Designing a minibinder for a bacterial DUF2288 domain-containing protein

How can a small helical protein cover a greasy patch while also satisfying the charges and backbone groups around it? That is the problem posed by this site on a bacterial DUF2288 domain-containing protein, our target. Every complex described here is a computer model, and every binding outcome is a prediction drawn from such models, not a measurement.

Target sequence: MHTKPENDTELRAKVNSETARLPWSELEKHFAQGNVVFVADELDLVDVAVRISHDDKASIVQWMADGKVMKVSDQQALHWQAADASLWAVVVSPFILVQQEKRVTH

Starting binder: PTVAERLERTEDVVLDIAEAALEEPEPVAEQIFSFLEQRVAFQREEVREARDISDAERERLLRRIDALERTLRQKIEEDRRRQAALAAQ

Co-folded model of the target and the binder:
């Protein structure tokens, strides 16, 4: 049994180490189950994961009301499928939180 | 934490967030309720699969989850009525 982190610093480090870059094709079955959650570009994915893990109700409600955290829509899923997108992903069961890679255009 | 402690947290989180959802526009409320439904479903499976509780305790916790799910469904129906009333204005 893995020891659960005892404070925010340890939990953040654990979440950061568990964050992975995945192609959308690896996420599709989880999306079909309703478990993939989008995180807006302006949020820190690790911070969001930590606050959801701690059931920070005020942050969750505010983010969802602002459209910054929401279940991935069918339209977004089709876009990522067509683009063969890669996303940053981290698990906060039962959800997988995903965030777009920021592309640098020259 | 034990499975019973996790259920208690889930109950608190679900009920508080469900009340907040009733103040949101339809697309946001629907997203919030869908998120909450997945939280309840996950907790049910955690109780079903728990190995550190008796069959009697499992049954009791499952009845609590049934009650939570009924309450969540009532909030969803309340939201549906609220949205229909707003659309009629």
């Amino acid at each position: 049994m893995h020891t659960k982190p005892e404070n925010d610093t340890e939990l953040r480090a654990k979440v950061n180490s568990e964050t992975a870059r995945l192609p959308w094709s690896e996420l599709e079955k989880h999306f079909a189950q309703g478990n993939v959650v989008f995180v807006a570009d302006e949020l820190d994915l690790v911070d969001v994961a930590v606050r959801i893990s701690h059931d920070d109700k005020a942050s969750i409600v505010q983010w969802m009301a602002d459209g910054k955290v929401m279940k991935v829509s069918d339209q977004q899923a089709l876009h990522w499928q067509a683009a063969d997108a890669s996303l940053w992903a981290v698990v906060v069961s039962p959800f997988i939180l995903v965030q777009q890679e920021k592309r640098v255009t020259h | 934490p034990t499975v019973a402690e996790r259920l208690e947290r889930t109950e608190d989180v679900v009920l508080d967030i469900a009340e907040a959802a009733l103040e949101e526009p339809e697309p946001v409320a629907e997203q919030i309720f869908s998120f909450l439904e997945q939280r309840v479903a996950f907790q049910r499976e955690e109780v079903r699969e728990a190995r550190d509780i008796s069959d009697a305790e499992r049954e009791r916790l499952l009845r609590r989850i049934d009650a939570l799910e009924r309450t969540l469904r009532q909030k969803i129906e309340e939201d549906r009525r609220r949205q229909a009333a707003l659309a009629a204005q």

The 89-residue binder meets the target with its first two helices. Each variant is made from the template, meaning the best design so far. Residues belong to the binder unless marked as the target's.

1. Problem: Is A20->Y predicted to gain or lose affinity relative to the starting template? Solution: It gains predicted affinity and becomes the template. On helix 1, alanine and tyrosine both rest against target V61. The ring may cover that valine more fully, but no new partner appears to explain the gain.

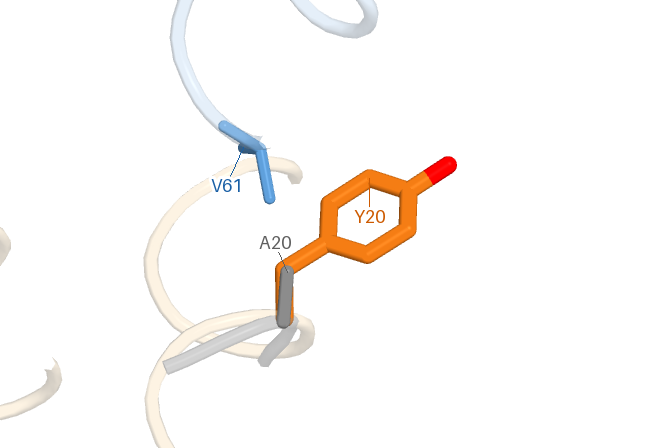
A20->Y beside target V61, with the old side chain in gray, the new one in orange and the target in blue. Each close-up shows one of several predicted models, with close polar atoms joined by dashes; a bond that most other predictions lack is treated as absent in the text.

2. Problem: Should we expect Q38->G to leave binding intact or change it? Solution: Expect a large change for the worse, so Q38 stays. This helix 2 glutamine hydrogen-bonds to the backbone of target Q33 and lies against target F95, whereas glycine only grazes target P94 and F95. Contacts from I17 to target V61 and from F35 to target I60 also vanish, suggesting that a flexible residue without a side chain loosens the wider fit.

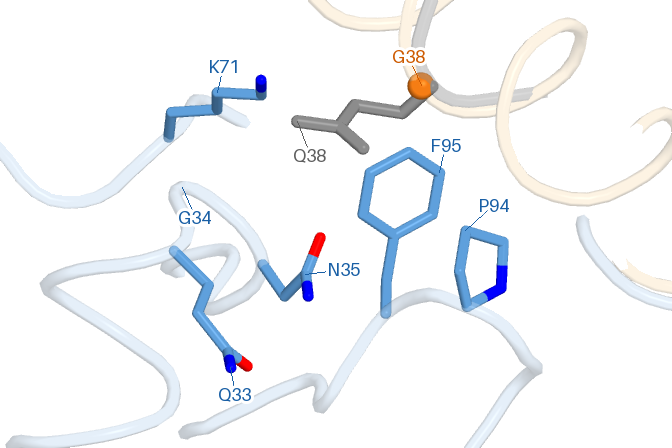
Q38->G with target Q33, G34, P94 and F95.

3. Problem: Is R9->S + Q31->Y + I32->F a gain-of-affinity combination? Solution: No, predicted affinity falls steeply, and the template stands. In the template, R9 pairs with target D55 and bonds to the backbone of target H54, Q31 meets target M70 and the backbone of target K71, and I32 touches target M64. The variant cannot be placed reliably on the target. Lost polar bonds or crowding by the new rings could be responsible.

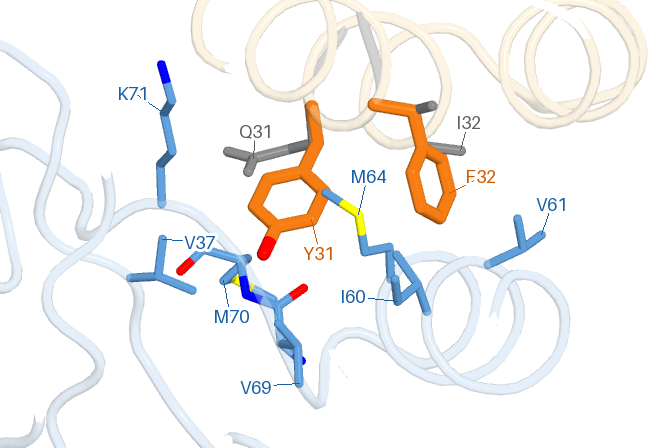
Q31->Y + I32->F laid onto the template's pose, near target M64, M70 and K71.

4. Problem: Is V40->I predicted to strengthen or weaken binding? Solution: Neither; predicted binding stays about the same, and V40 remains. Although it sits on helix 2, neither side chain keeps a steady hold on the target, which probably makes the extra carbon irrelevant.

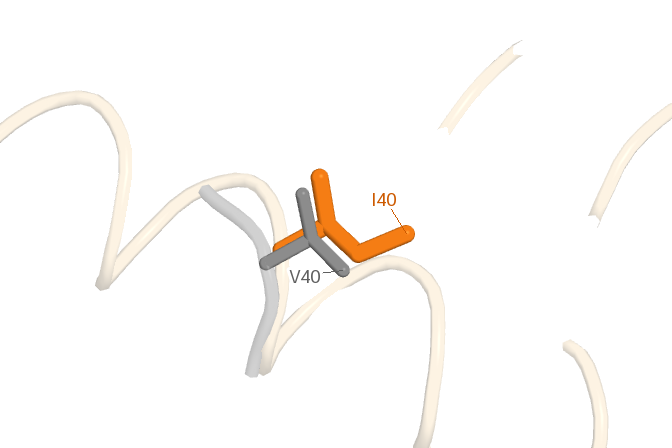
V40->I, with no target residue near enough to draw.

5. Problem: Is Q31->A + Q38->Y + E59->R an improvement over the template? Solution: No, it is predicted to be a long step backward and is dropped. Both glutamines hydrogen-bond to the target's backbone, while E59, on helix 3, has no lasting contact. That makes the glutamine mutations the likelier culprits, but the variant's modelled complex is too uncertain to show what their replacements do.

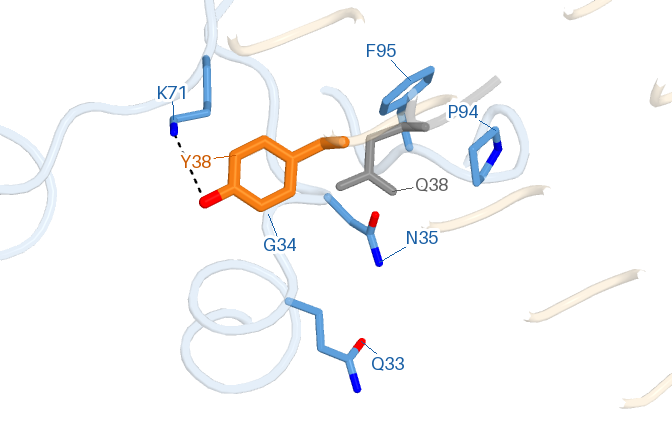
Q38->Y with target Q33, G34, P94 and F95.

6. Problem: If Y20->W + V28->M + R39->I were built, would it beat the template? Solution: Probably not; it is predicted to fall far short and is set aside. In the template, Y20 touches target V61, V28 touches target A65, and R39 forms a salt bridge with target D55 while leaning on target F95. Isoleucine cannot supply that charge, but with two enlarged side chains as well and no trustworthy bound arrangement, the cause stays open.

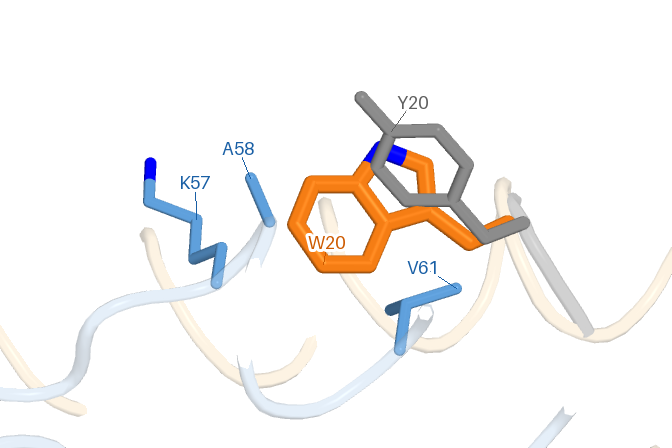
Y20->W laid onto the template's pose, near target K57, A58 and V61.

7. Problem: Does Q31->Y alone lose or gain affinity? Solution: It loses a great deal of predicted affinity, so Q31 stays. Glutamine lies along target M70 and hydrogen-bonds to the backbone of target K71; with tyrosine, the binder finds no convincing placement. A rigid ring presumably cannot reproduce the amide's geometry. This mutation alone could account for the loss in variant 3.

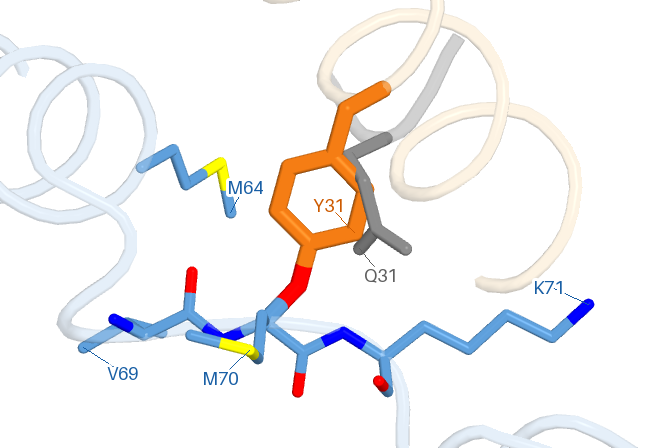
Q31->Y with target M64, V69, M70 and K71.

8. Problem: Should we expect I17->L + E24->M + F35->W to change binding? Solution: Yes, the predicted change is for the better, and all three mutations enter the template. F35 touches target I60, M64 and F95, while the larger W35 meets target V37, I52, M64 and F95. L17 keeps target K57 and V61 but lets go of target I60, and loop residue 24 shifts from brushing target A65 to brushing target V61. Fuller hydrophobic contact at 35 is a tempting explanation, but the mutations arrive together and none can claim the credit.

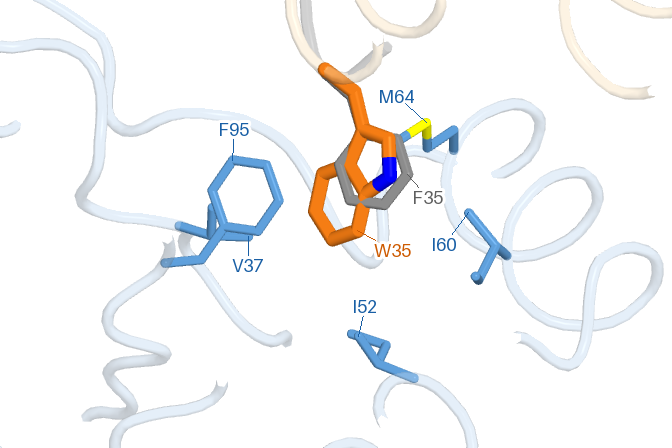
F35->W among target V37, I52, I60, M64 and F95.

9. Problem: Is W35->M a gain-of-affinity mutation? Solution: No, it sharply reduces predicted affinity, and W35 is kept. Methionine retains target M64 and F95 and picks up target K71, but gives up target V37 and I52. L17 also parts from target V61, and R39 from target F95. This hydrophobic pocket seems to need a broad ring more than a thin, flexible chain.

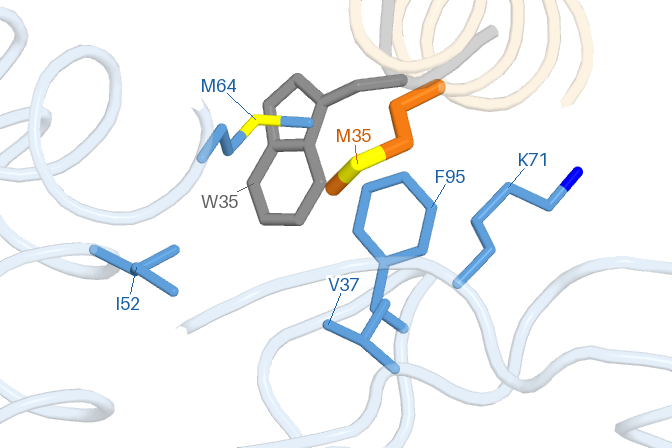
W35->M among target V37, I52, M64, K71 and F95.

10. Problem: Is V28->W + Q31->D + R39->N predicted to strengthen or weaken binding? Solution: It is predicted to weaken it greatly, leaving the template unchanged. The new contacts cannot be read with confidence. Tryptophan may crowd the spot where V28 meets target A65, aspartate may be too short to replace Q31 at target M70 and K71, and neutral asparagine cannot form R39's salt bridge with target D55.

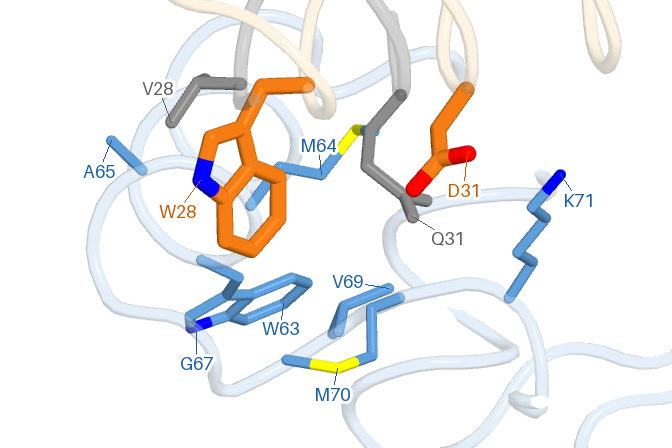
V28->W + Q31->D near target M64, A65, M70 and K71.

11. Problem: Is Y20->A + R39->K an improvement over the template? Solution: Yes, it is a predicted improvement, and both mutations carry forward. Lysine preserves arginine's salt bridge with target D55 and its contact with target F95, alanine still touches target V61, and V28 now also reaches target M64. Since tyrosine beats alanine in variant 1, lysine may be the helpful change, but the template differs and lysine is not tested alone.

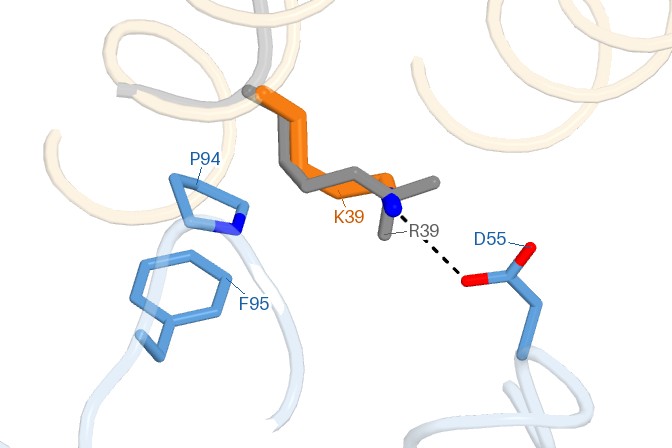
R39->K with target D55, P94 and F95.

12. Problem: Assuming M24->F + Q31->V were built, would it beat the template? Solution: Probably not; its computed binding is far poorer, and neither mutation is kept. M24 only skims target V61, whereas Q31 engages target M70 and the backbone of target K71. No dependable complex emerges, but valine's inability to make a side-chain hydrogen bond is the natural suspect.

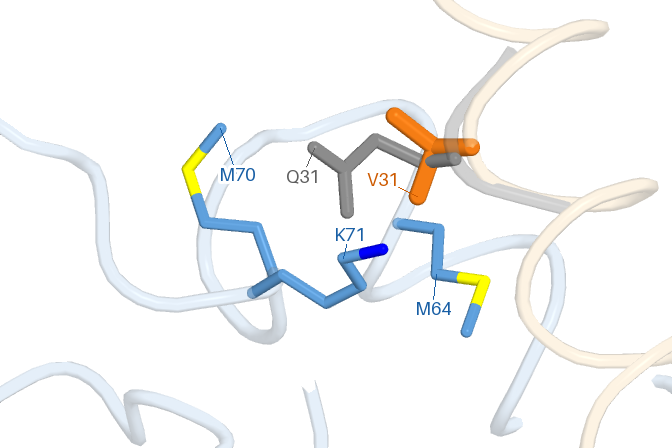
Q31->V with target M64, M70 and K71.

13. Problem: Does V13->L + W35->F lose or gain affinity relative to the template? Solution: The prediction is neither gain nor loss, so the template stands. On helix 1, leucine sits against target D55 just as valine does. Phenylalanine keeps target I60, M64 and F95 but loses target V37 and I52, and V28 slips away from target M64. The smaller ring apparently covers enough of the pocket.

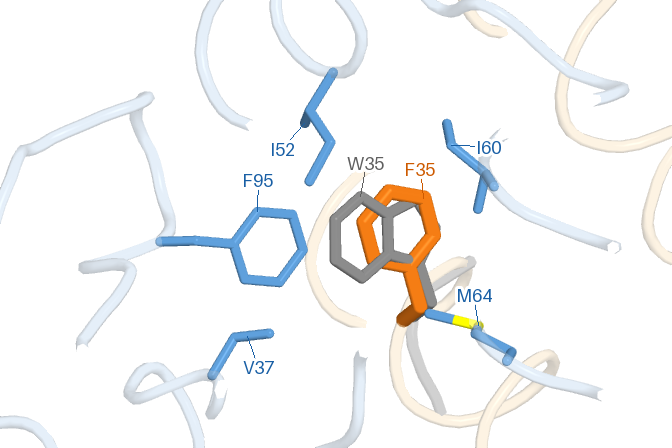
W35->F among target V37, I52, I60, M64 and F95.

14. Problem: Should we expect I32->L + F42->T to leave binding intact or change it? Solution: Expect it to become much worse; both mutations are discarded. Residue 32 still touches target M64, but where F42 spans target S93 and P94, threonine reaches only the proline. W35 loses target I60 and Q38 loses its backbone bond, which in this template is to target G34. S34 gains a hydrogen bond to target K71, evidently without compensating. Losing the ring over the target's loop is a plausible cause.

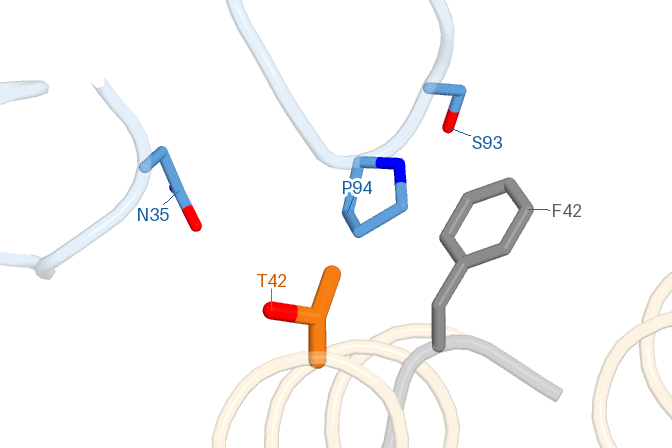
F42->T with target N35, S93 and P94.

15. Problem: Is W35->F on its own a gain-of-affinity mutation? Solution: No, predicted affinity is essentially unchanged, and W35 remains. Phenylalanine again keeps target I60, M64 and F95 without reaching target V37 and I52, and Q38's bond to target G34 disappears at no evident cost. Either aromatic residue seems to serve, which cautions against crediting tryptophan alone for variant 8.

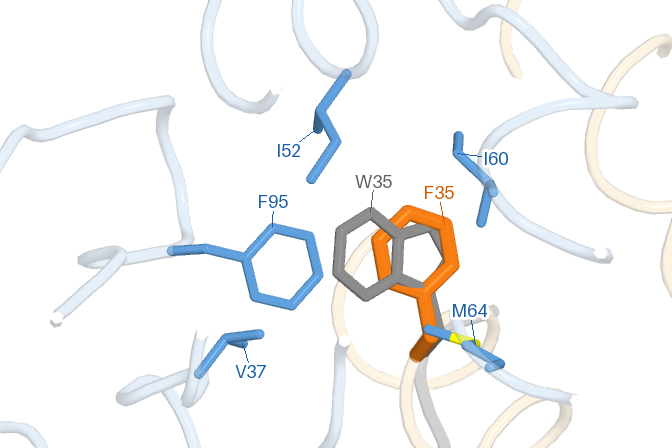
W35->F with target V37, I52, I60, M64 and F95 around it.

16. Problem: Is Q31->D + W35->M predicted to strengthen or weaken binding? Solution: It is predicted to weaken it severely and is not adopted. Aspartate touches target K71 but lacks glutamine's backbone bond there and its contact with target M70. Methionine gains target K71 while abandoning target V37, I52 and I60. Elsewhere, M24 settles against target V61 and S34 bonds to target K71, but L17 loses target V61 and K39 loses target F95. Since W35->M is very costly alone, aspartate's share is unclear.

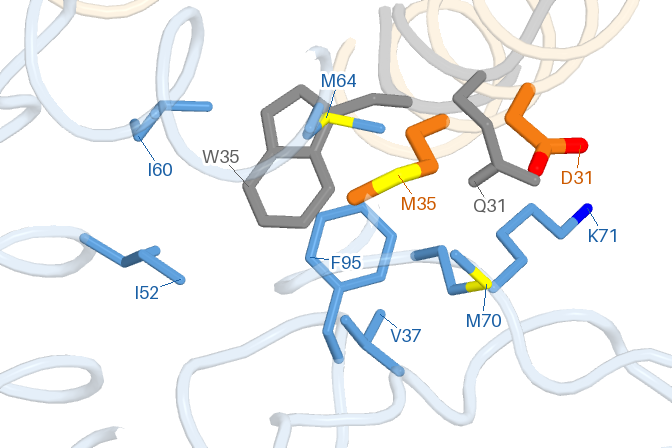
Q31->D + W35->M near target V37, I52, M64, M70, K71 and F95.

17. Problem: Does F42->L improve on the template? Solution: No, modelled binding takes a large step backward, so F42 stays. Leucine touches target S93 and P94 as phenylalanine does, while W35 loses target I60 and S34 gains a bond to target K71. These small shifts hardly explain so large a drop. Aromatic faces often stack favorably on proline, which could be what both leucine and threonine lack.

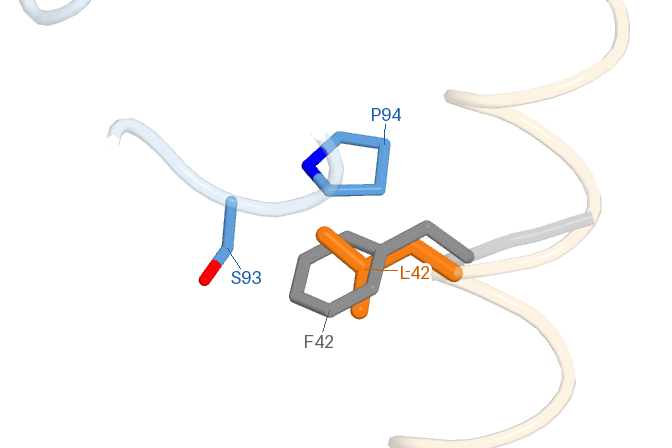
F42->L beside target S93 and P94.

18. Problem: If A20->R were built, would it beat the template? Solution: Probably not; the two are predicted to be about even, and A20 stays. Alanine rests on target V61, while arginine makes only glancing contact with target A58 and V61. The long charged chain can probably point into solvent.

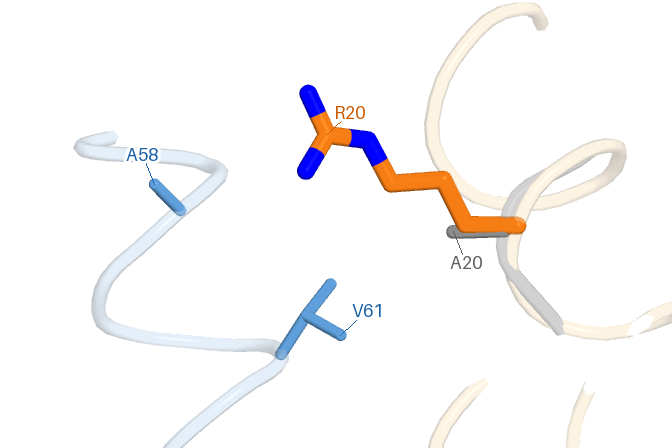
A20->R beside target A58 and V61.

The best design overall is variant 11, which differs from the start by I17->L + E24->M + F35->W + R39->K, with position 20 back at alanine. It is predicted to bind far better than the starting binder, and its interface is modelled with confidence.

Final binder: PTVAERLERTEDVVLDLAEAALEMPEPVAEQIFSWLEQKVAFQREEVREARDISDAERERLLRRIDALERTLRQKIEEDRRRQAALAAQ

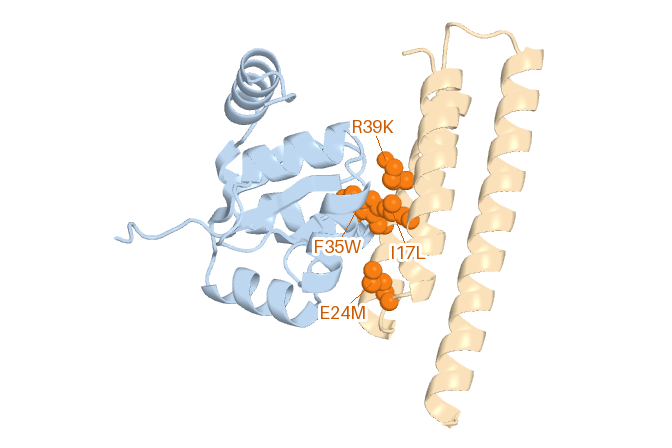
The whole final complex, with the target in pale blue, the binder in pale orange and the side chains that differ from the start as orange spheres.

For this target, the predictions favor an interface carried mainly by helix 2. They favor an aromatic ring at 35, either tryptophan or phenylalanine, against target I60, M64 and F95, and phenylalanine at 42 over target S93 and P94. They favor glutamine at 31, reaching target M70 and the backbone of target K71, and at 38, beside target F95 and the backbone of target G34. A positive side chain at 39, lysine in the best design, pairs with target D55, although that charge is only ever removed alongside other mutations.

Around this core, V28 and I32 cover target M64, L17 meets target K57 and V61, and D12 and D16 form salt bridges with target K57. Positions 13, 20 and 40 appear more forgiving. What the predictions argue against is replacing the ring at 35 or 42 with a nonaromatic chain, even a hydrophobic one, putting glycine at 38, or giving up the glutamine at 31.